The target is an L,D-transpeptidase family protein from Halocynthiibacter.

Target sequence: MSTRDLVVTKWGARFGGRYLPCSIGRSGFTENKQEGDGATPVTPMRILSGFYRPDRISPPPLPFEMKPIGPRDIWSDDITDPLYNHLRKLPEPEYSHEKLRRSDPLYDLVLVTDYNYPNATAGAGSAIFVHIWRKRRYPTEGCIAFERQNLLWILEHWTERSRIAIRP

Starting nanobody, numbered sequentially rather than by an antibody scheme: QVQLVESGGGLVQAGGSLRLSCAASGSLSSYYLMGWYRQAPGKERELVAAINLVSGYTYYADSVKGRFTISRDNAKNTVYLQMNSLKPEDTAVYYCAARRPDSKGYYWGQGTQVTVSS

Here is the predicted structure of the unmutated complex.
Amino acid sequence: MSTRDLVVTKWGARFGGRYLPCSIGRSGFTENKQEGDGATPVTPMRILSGFYRPDRISPPPLPFEMKPIGPRDIWSDDITDPLYNHLRKLPEPEYSHEKLRRSDPLYDLVLVTDYNYPNATAGAGSAIFVHIWRKRRYPTEGCIAFERQNLLWILEHWTERSRIAIRP
Amino acid sequence: QVQLVESGGGLVQAGGSLRLSCAASGSLSSYYLMGWYRQAPGKERELVAAINLVSGYTYYADSVKGRFTISRDNAKNTVYLQMNSLKPEDTAVYYCAARRPDSKGYYWGQGTQVTVSS
Repeated sequence: MSTRDLVVTKWGARFGGRYLPCSIGRSGFTENKQEGDGATPVTPMRILSGFYRPDRISPPPLPFEMKPIGPRDIWSDDITDPLYNHLRKLPEPEYSHEKLRRSDPLYDLVLVTDYNYPNATAGAGSAIFVHIWRKRRYPTEGCIAFERQNLLWILEHWTERSRIAIRP
Repeated sequence: QVQLVESGGGLVQAGGSLRLSCAASGSLSSYYLMGWYRQAPGKERELVAAINLVSGYTYYADSVKGRFTISRDNAKNTVYLQMNSLKPEDTAVYYCAARRPDSKGYYWGQGTQVTVSS
């Protein structure tokens, strides 16, 4: 593990020699993630891509693609969906999903990890993102979340070799 | 609150059949998804089958496709798992799970033991 890695614990994260408060899943960490359990998975992860609100934030240059959030962009969390844990577009009202375009700032900047993605096992968990927290240390449903300026700082120093490391 | 009551488990010979039932409290229309998970000793809990109660779409794990069928009876507020051609590898505690439309969390039954003897 190196200073280029984001090391996440229940007390916060370390990156680039800096301690950063963070949010994790309301159920803590798990080695056996299931959809809906509210826990952050204990596994190394990569950031594969991301989304942002172009009207609200400009991401820095990154070693992975960032796409603007469209008005119909959703992420499926429906374990019966053939595209479970993937981007979809409305109208797909028959499947459960999260909207990526939200009224709150949570997904102004959102990073897609490789947890159960792109090759998704149904029910093993979906939408394990890194994003902006609701408020200081407010728990997530399994995502890792930061204060806006801290997340931007992480991304400004993110490298192609950077990884997310979970230390329960 | 939400109560899920499983029944229909037991001991069965390989090649046999069992039908599990999951009776849900209240109307089935108050849930969007129901399904069956199983956990064998020393193994992780795994999803077996699920039904989207709004669309009717179903999911089956590869290990049970063609042998198990999930179905529902809205009048009885019950979801079933018909298990045919049972194998010793199907031995596990089977749990019913359900999710409400506005919730990320799942509700769980207490489980029912299925034992398949060779």

All structures and binding outcomes here are computed predictions, not laboratory measurements.

## Mutant 1: Tyr59Asn

Tyr59Asn, in the nanobody's CDR2 loop, is predicted to bind far worse than the starting design, which remains the parent sequence. Tyr59 rests against target Thr80 and Ala122, whereas the mutant cannot be placed on the target with confidence. Asparagine probably cannot cover the surface that the broad ring does.

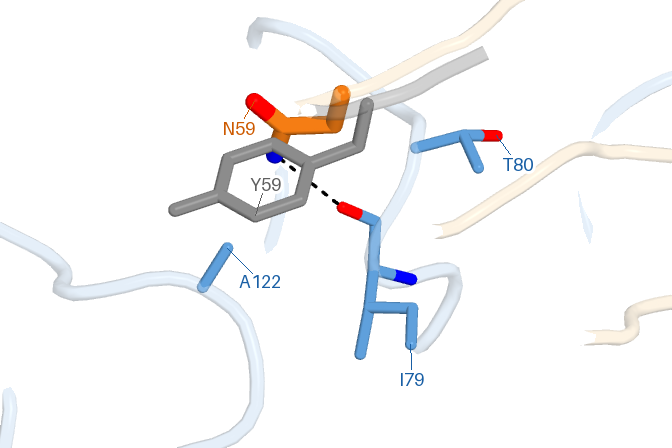
Tyr59Asn, with the old side chain in gray, the new one in orange, and target Ile79, Thr80 and Ala122 in blue. Dashes in these pictures mark polar contacts in a single prediction; a bond that most other predictions lack is treated as absent in the text.

## Mutant 2: Leu33Ala

With Leu33Ala in CDR1, predicted binding is much weaker. Leu33 makes a hydrophobic contact with target Ile79, and trimming it to a methyl group leaves no reliable model of the complex. Alanine is probably too short to reach that partner.

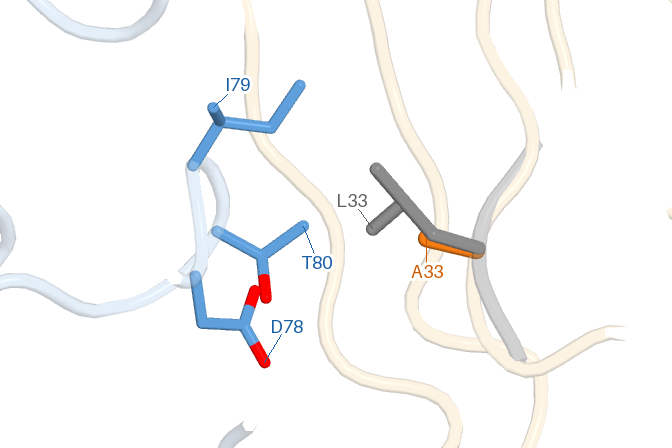
Leu33Ala, overlaid on the parent's pose, with target Asp78, Ile79 and Thr80.

## Mutant 3: Tyr59Arg

Tyr59Arg comes out far behind in the prediction. The tyrosine's packing against target Thr80 and Ala122 gives way to an uncertain binding mode. Arginine is large, so size alone seems insufficient at this CDR2 position, where a flat, uncharged ring may matter more.

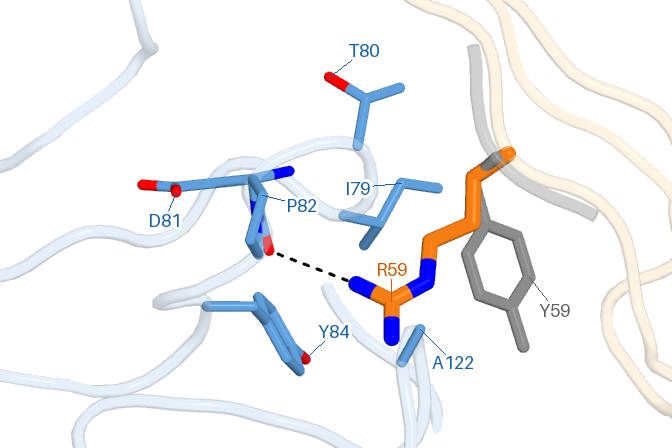
Tyr59Arg among target residues including Ile79, Thr80, Asp81 and Ala122.

## Mutant 4: Asn52Val

The CDR2 mutation Asn52Val is predicted to impair binding severely. Asn52 hydrogen-bonds to target Asp78 and the backbone of target Glu94, and also touches target Thr80. Valine's side chain cannot form hydrogen bonds, which may be why the mutant finds no convincing fit.

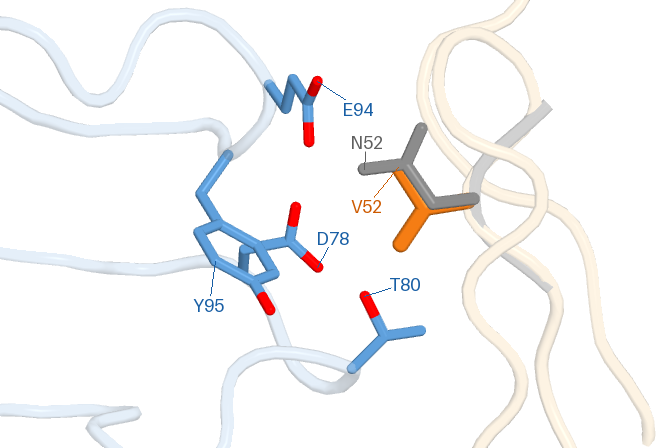
Asn52Val, overlaid on the parent's pose, with target Asp78, Thr80, Glu94 and Tyr95.

## Mutant 5: Ser55Pro

Ser55Pro, in CDR2, leaves predicted binding essentially unchanged and is not kept. Proline lies against target Glu94 as serine does, suggesting that the hydroxyl is dispensable. Elsewhere, binder Arg99 trades a hydrogen bond to target Ser96 for a salt bridge with target Glu35.

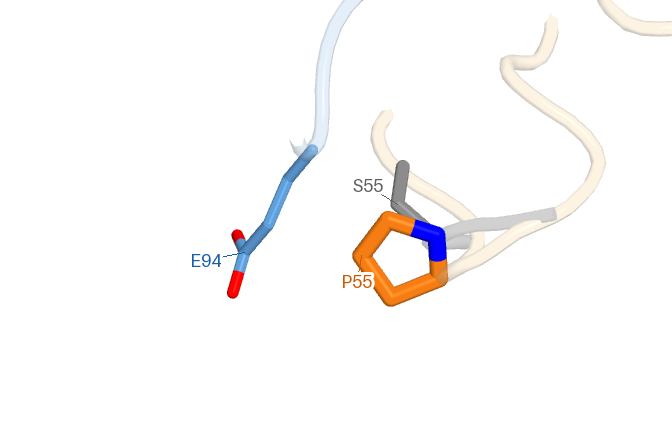
Ser55Pro beside target Glu94.

## Mutant 6: Ala50Leu

Ala50Leu, also in CDR2, is predicted to bind much worse. The alanine methyl sits against target Ile79, and with leucine the nanobody's placement becomes unreliable. Leucine suits a hydrophobic partner chemically, so the likely problem is lack of room.

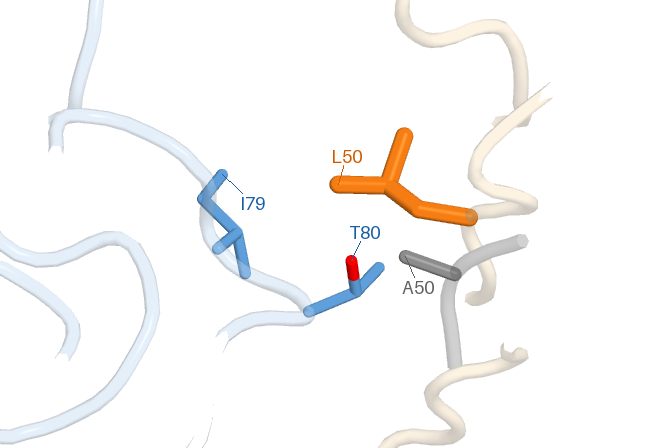
Ala50Leu with target Ile79 and Thr80.

## Mutant 7: Gly105Tyr

Gly105Tyr, in CDR3, is predicted to improve binding and joins the parent sequence. Like glycine, the tyrosine only grazes target Arg26 and Gly36, so its own contacts do not explain the gain. The effect may be indirect, since replacing glycine restricts a loop's flexibility. Meanwhile, binder Tyr32 gains a hydrogen bond to target Asp78, and binder Lys104 loses contact with target Glu141.

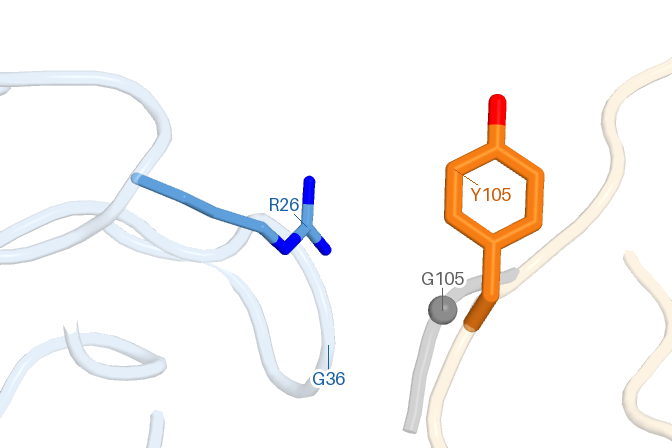
Gly105Tyr with target Arg26 and Gly36.

## Mutant 8: Tyr32Asn

Tyr32Asn, in CDR1, falls far behind the new parent sequence in the prediction. Tyr32 packs against target Asp78 and Ser96, and hydrogen-bonds to that aspartate and to the target backbone at Glu94 and Ser96. The mutant has no dependable pose, perhaps because asparagine is too short to reach this patch.

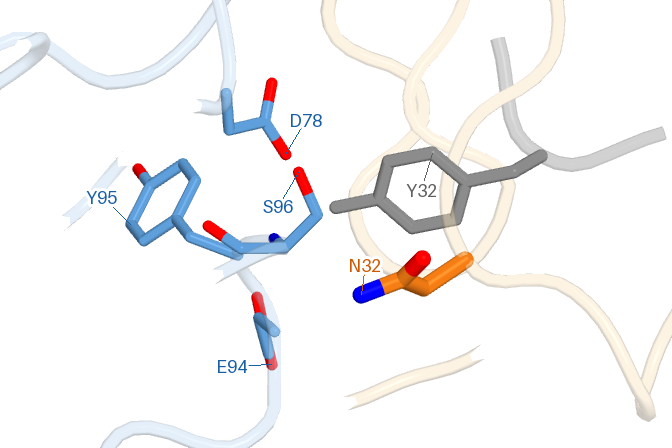
Tyr32Asn with target Asp78, Glu94, Tyr95 and Ser96.

## Mutant 9: Leu33Gly

Predicted binding is weaker with Leu33Gly. Leucine leans on target Ile79, while glycine makes no consistent contact, again suggesting that this CDR1 position needs bulk. The drop is smaller than with alanine, but the parent sequences differ, so the two are not directly comparable.

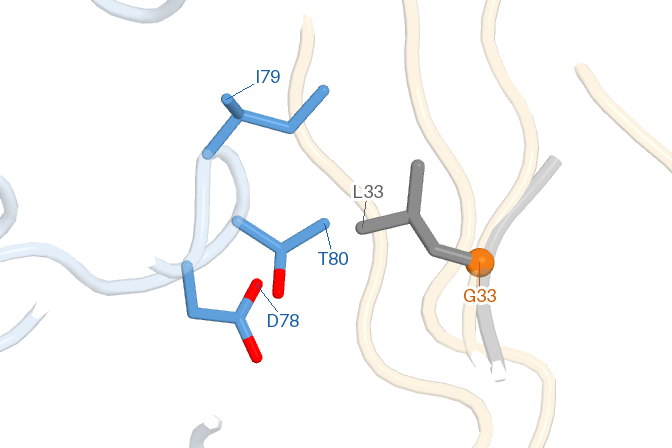
Leu33Gly with target Asp78, Ile79 and Thr80.

## Mutant 10: Arg99Val

Arg99Val, in CDR3, is predicted to impair binding greatly. Arg99 forms a salt bridge with target Asp77 and a hydrogen bond to target Ser96. Short, nonpolar valine can supply neither, which plausibly explains why no well-defined complex emerges.

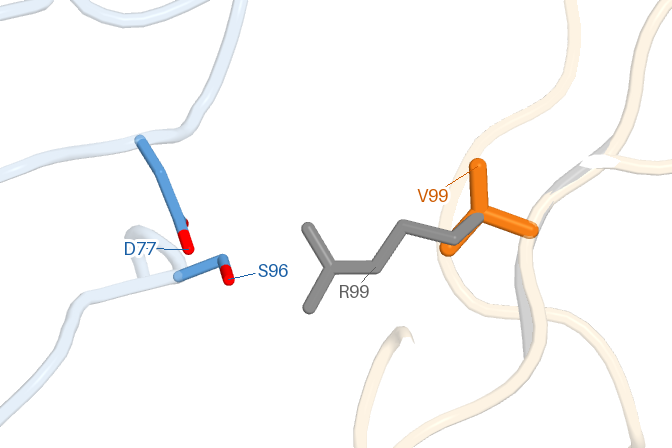
Arg99Val, overlaid on the parent's pose, with target Asp77 and Ser96.

## Mutant 11: Tyr59Glu

The Tyr59Glu mutant is predicted to bind far worse. Without the ring against target Thr80 and Ala122, the pose is once more uncertain. Neutral, positive and negative replacements all fare badly, pointing to loss of the ring rather than to any particular charge.

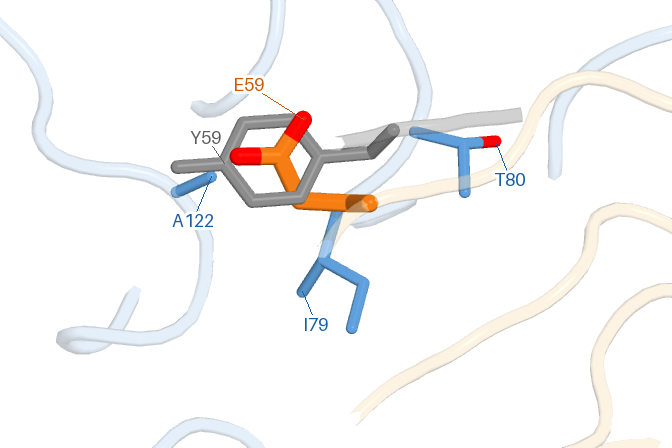
Tyr59Glu with target Ile79, Thr80 and Ala122.

## Mutant 12: Arg99Phe

Arg99Phe makes predicted binding much weaker. Phenylalanine has more bulk than valine, but it cannot replace the polar bonds to target Asp77 and Ser96, and it too yields no trustworthy pose. Charge and hydrogen bonding appear to be what this position needs.

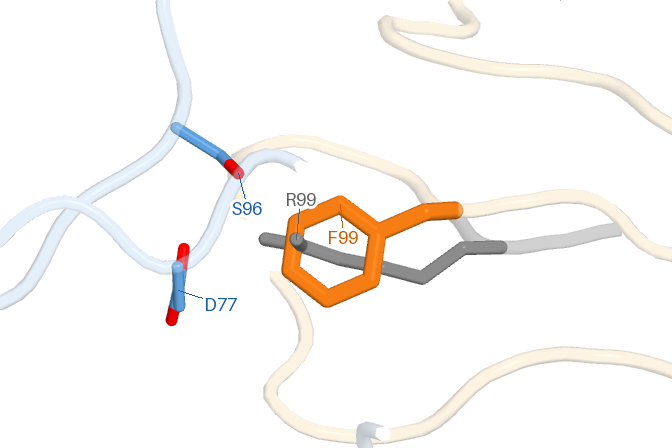
Arg99Phe with target Asp77 and Ser96.

## Mutant 13: Tyr105Asn

Tyr105Asn, in CDR3, comes out behind in the prediction. Asparagine forms a hydrogen bond to target Arg26, where tyrosine merely brushes target Arg26 and Gly36. The contacts do not account for the loss, and they show that an added hydrogen bond need not improve a design.

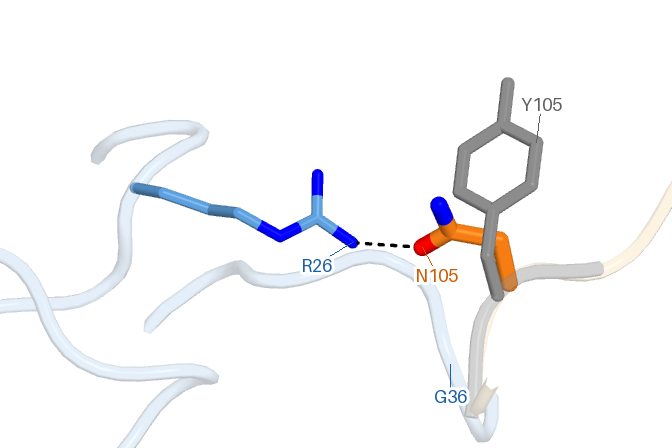
Tyr105Asn with target Arg26 and Gly36.

## Mutant 14: Asn52Asp

With Asn52Asp, the nanobody is predicted to bind far worse. Asn52 hydrogen-bonds to target Asp78, and the mutant has no clear binding mode. Aspartate keeps the shape but loses the amide donor and brings a negative charge toward another. Together with the valine result, this suggests a need for a hydrogen-bond donor.

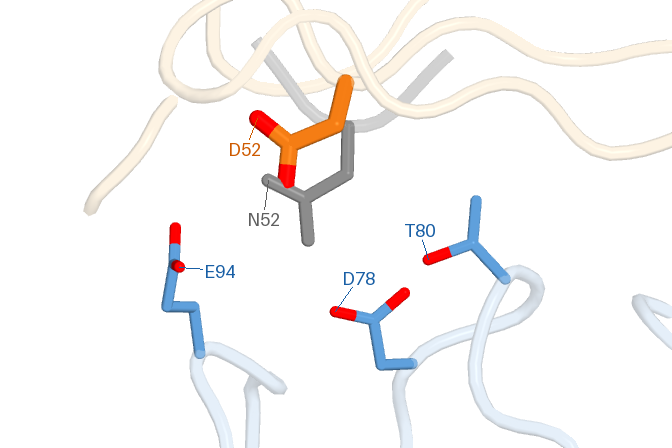
Asn52Asp with target Asp78, Thr80 and Glu94.

## Mutant 15: Tyr32Glu

Tyr32Glu comes out ahead in the prediction and is carried forward. Glutamate keeps the packing against target Ser96 but gives up the tyrosine's hydrogen bonds and its contact with target Asp78. Binder Leu33 shifts from target Ile79 to Asp78, while binder Ser55 and Tyr106 gain contacts with target Glu94 and Ile79, respectively.

Glutamate reaches farther than asparagine and may let its neighbours settle differently. Still, the contacts do not clearly explain why an acid is favored so near acidic target residues.

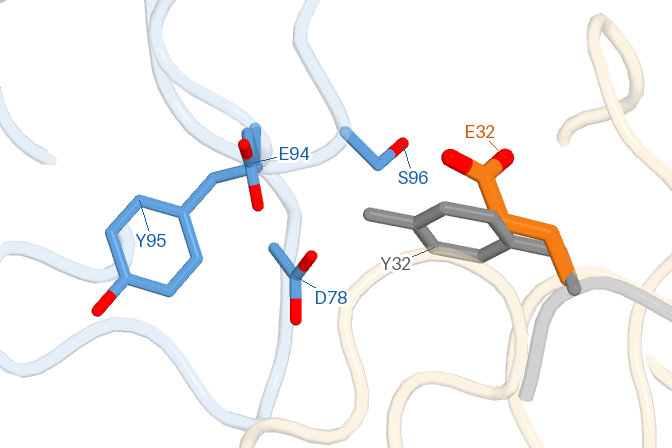
Tyr32Glu with target Asp78, Glu94, Tyr95 and Ser96.

## Mutant 16: Tyr57Gly

Tyr57Gly, in CDR2, sharply weakens predicted binding. Tyr57 lies against target Tyr95, and without its side chain the nanobody cannot be positioned reliably. Lost packing and a looser backbone could both contribute.

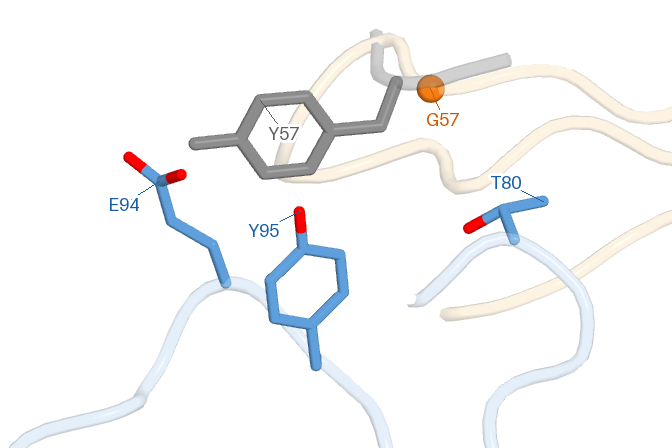
Tyr57Gly with target Thr80, Glu94 and Tyr95.

## Mutant 17: Tyr57Lys

Tyr57Lys is predicted to bind better, and the mutation is kept. Lysine preserves the contact with target Tyr95 and adds a salt bridge to target Glu94. Its long hydrocarbon stem apparently stands in for the ring, as glycine cannot, while its charged tip pairs with the nearby acid.

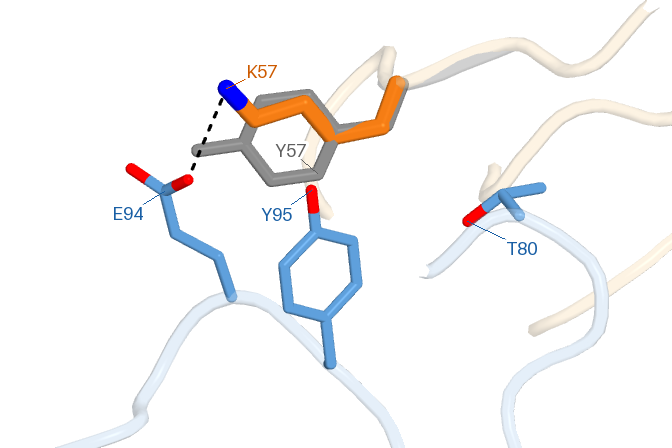
Tyr57Lys with target Thr80, Glu94 and Tyr95.

## What this target wants from a binder

The best design combines Tyr32Glu, Tyr57Lys and Gly105Tyr, and is predicted to bind far better than the starting nanobody.

Final sequence: QVQLVESGGGLVQAGGSLRLSCAASGSLSSYELMGWYRQAPGKERELVAAINLVSGKTYYADSVKGRFTISRDNAKNTVYLQMNSLKPEDTAVYYCAARRPDSKYYYWGQGTQVTVSS

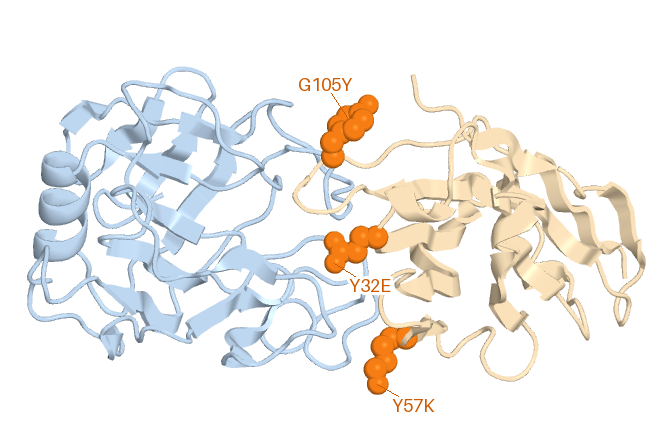
The final complex, with the target in pale blue, the binder in pale orange, and the side chains from Tyr32Glu, Tyr57Lys and Gly105Tyr as orange spheres.

The predictions favor positive charges and hydrogen-bond donors facing the target's acidic loops. Binder Arg99 pairs with target Asp77, binder Lys57 with target Glu94, and the neutral amide of binder Asn52 with target Asp78. Binder Lys104 also forms a salt bridge with target Asp77, although no mutant tests it.

Around these polar contacts, the predictions favor closely fitted packing: an aromatic ring at binder position 59 against target Thr80 and Ala122, a small residue at 50 against target Ile79, and leucine's bulk at 33. Glutamate at binder position 32 and tyrosine at 105 are preferred for less evident reasons, while 55 accepts serine or proline.

The binder changes to avoid, according to the predictions, are removing the ring at 59, the charge at 99 or the donor at 52, shrinking 33, stripping the side chain from 57, enlarging 50, and placing asparagine at 32 or 105.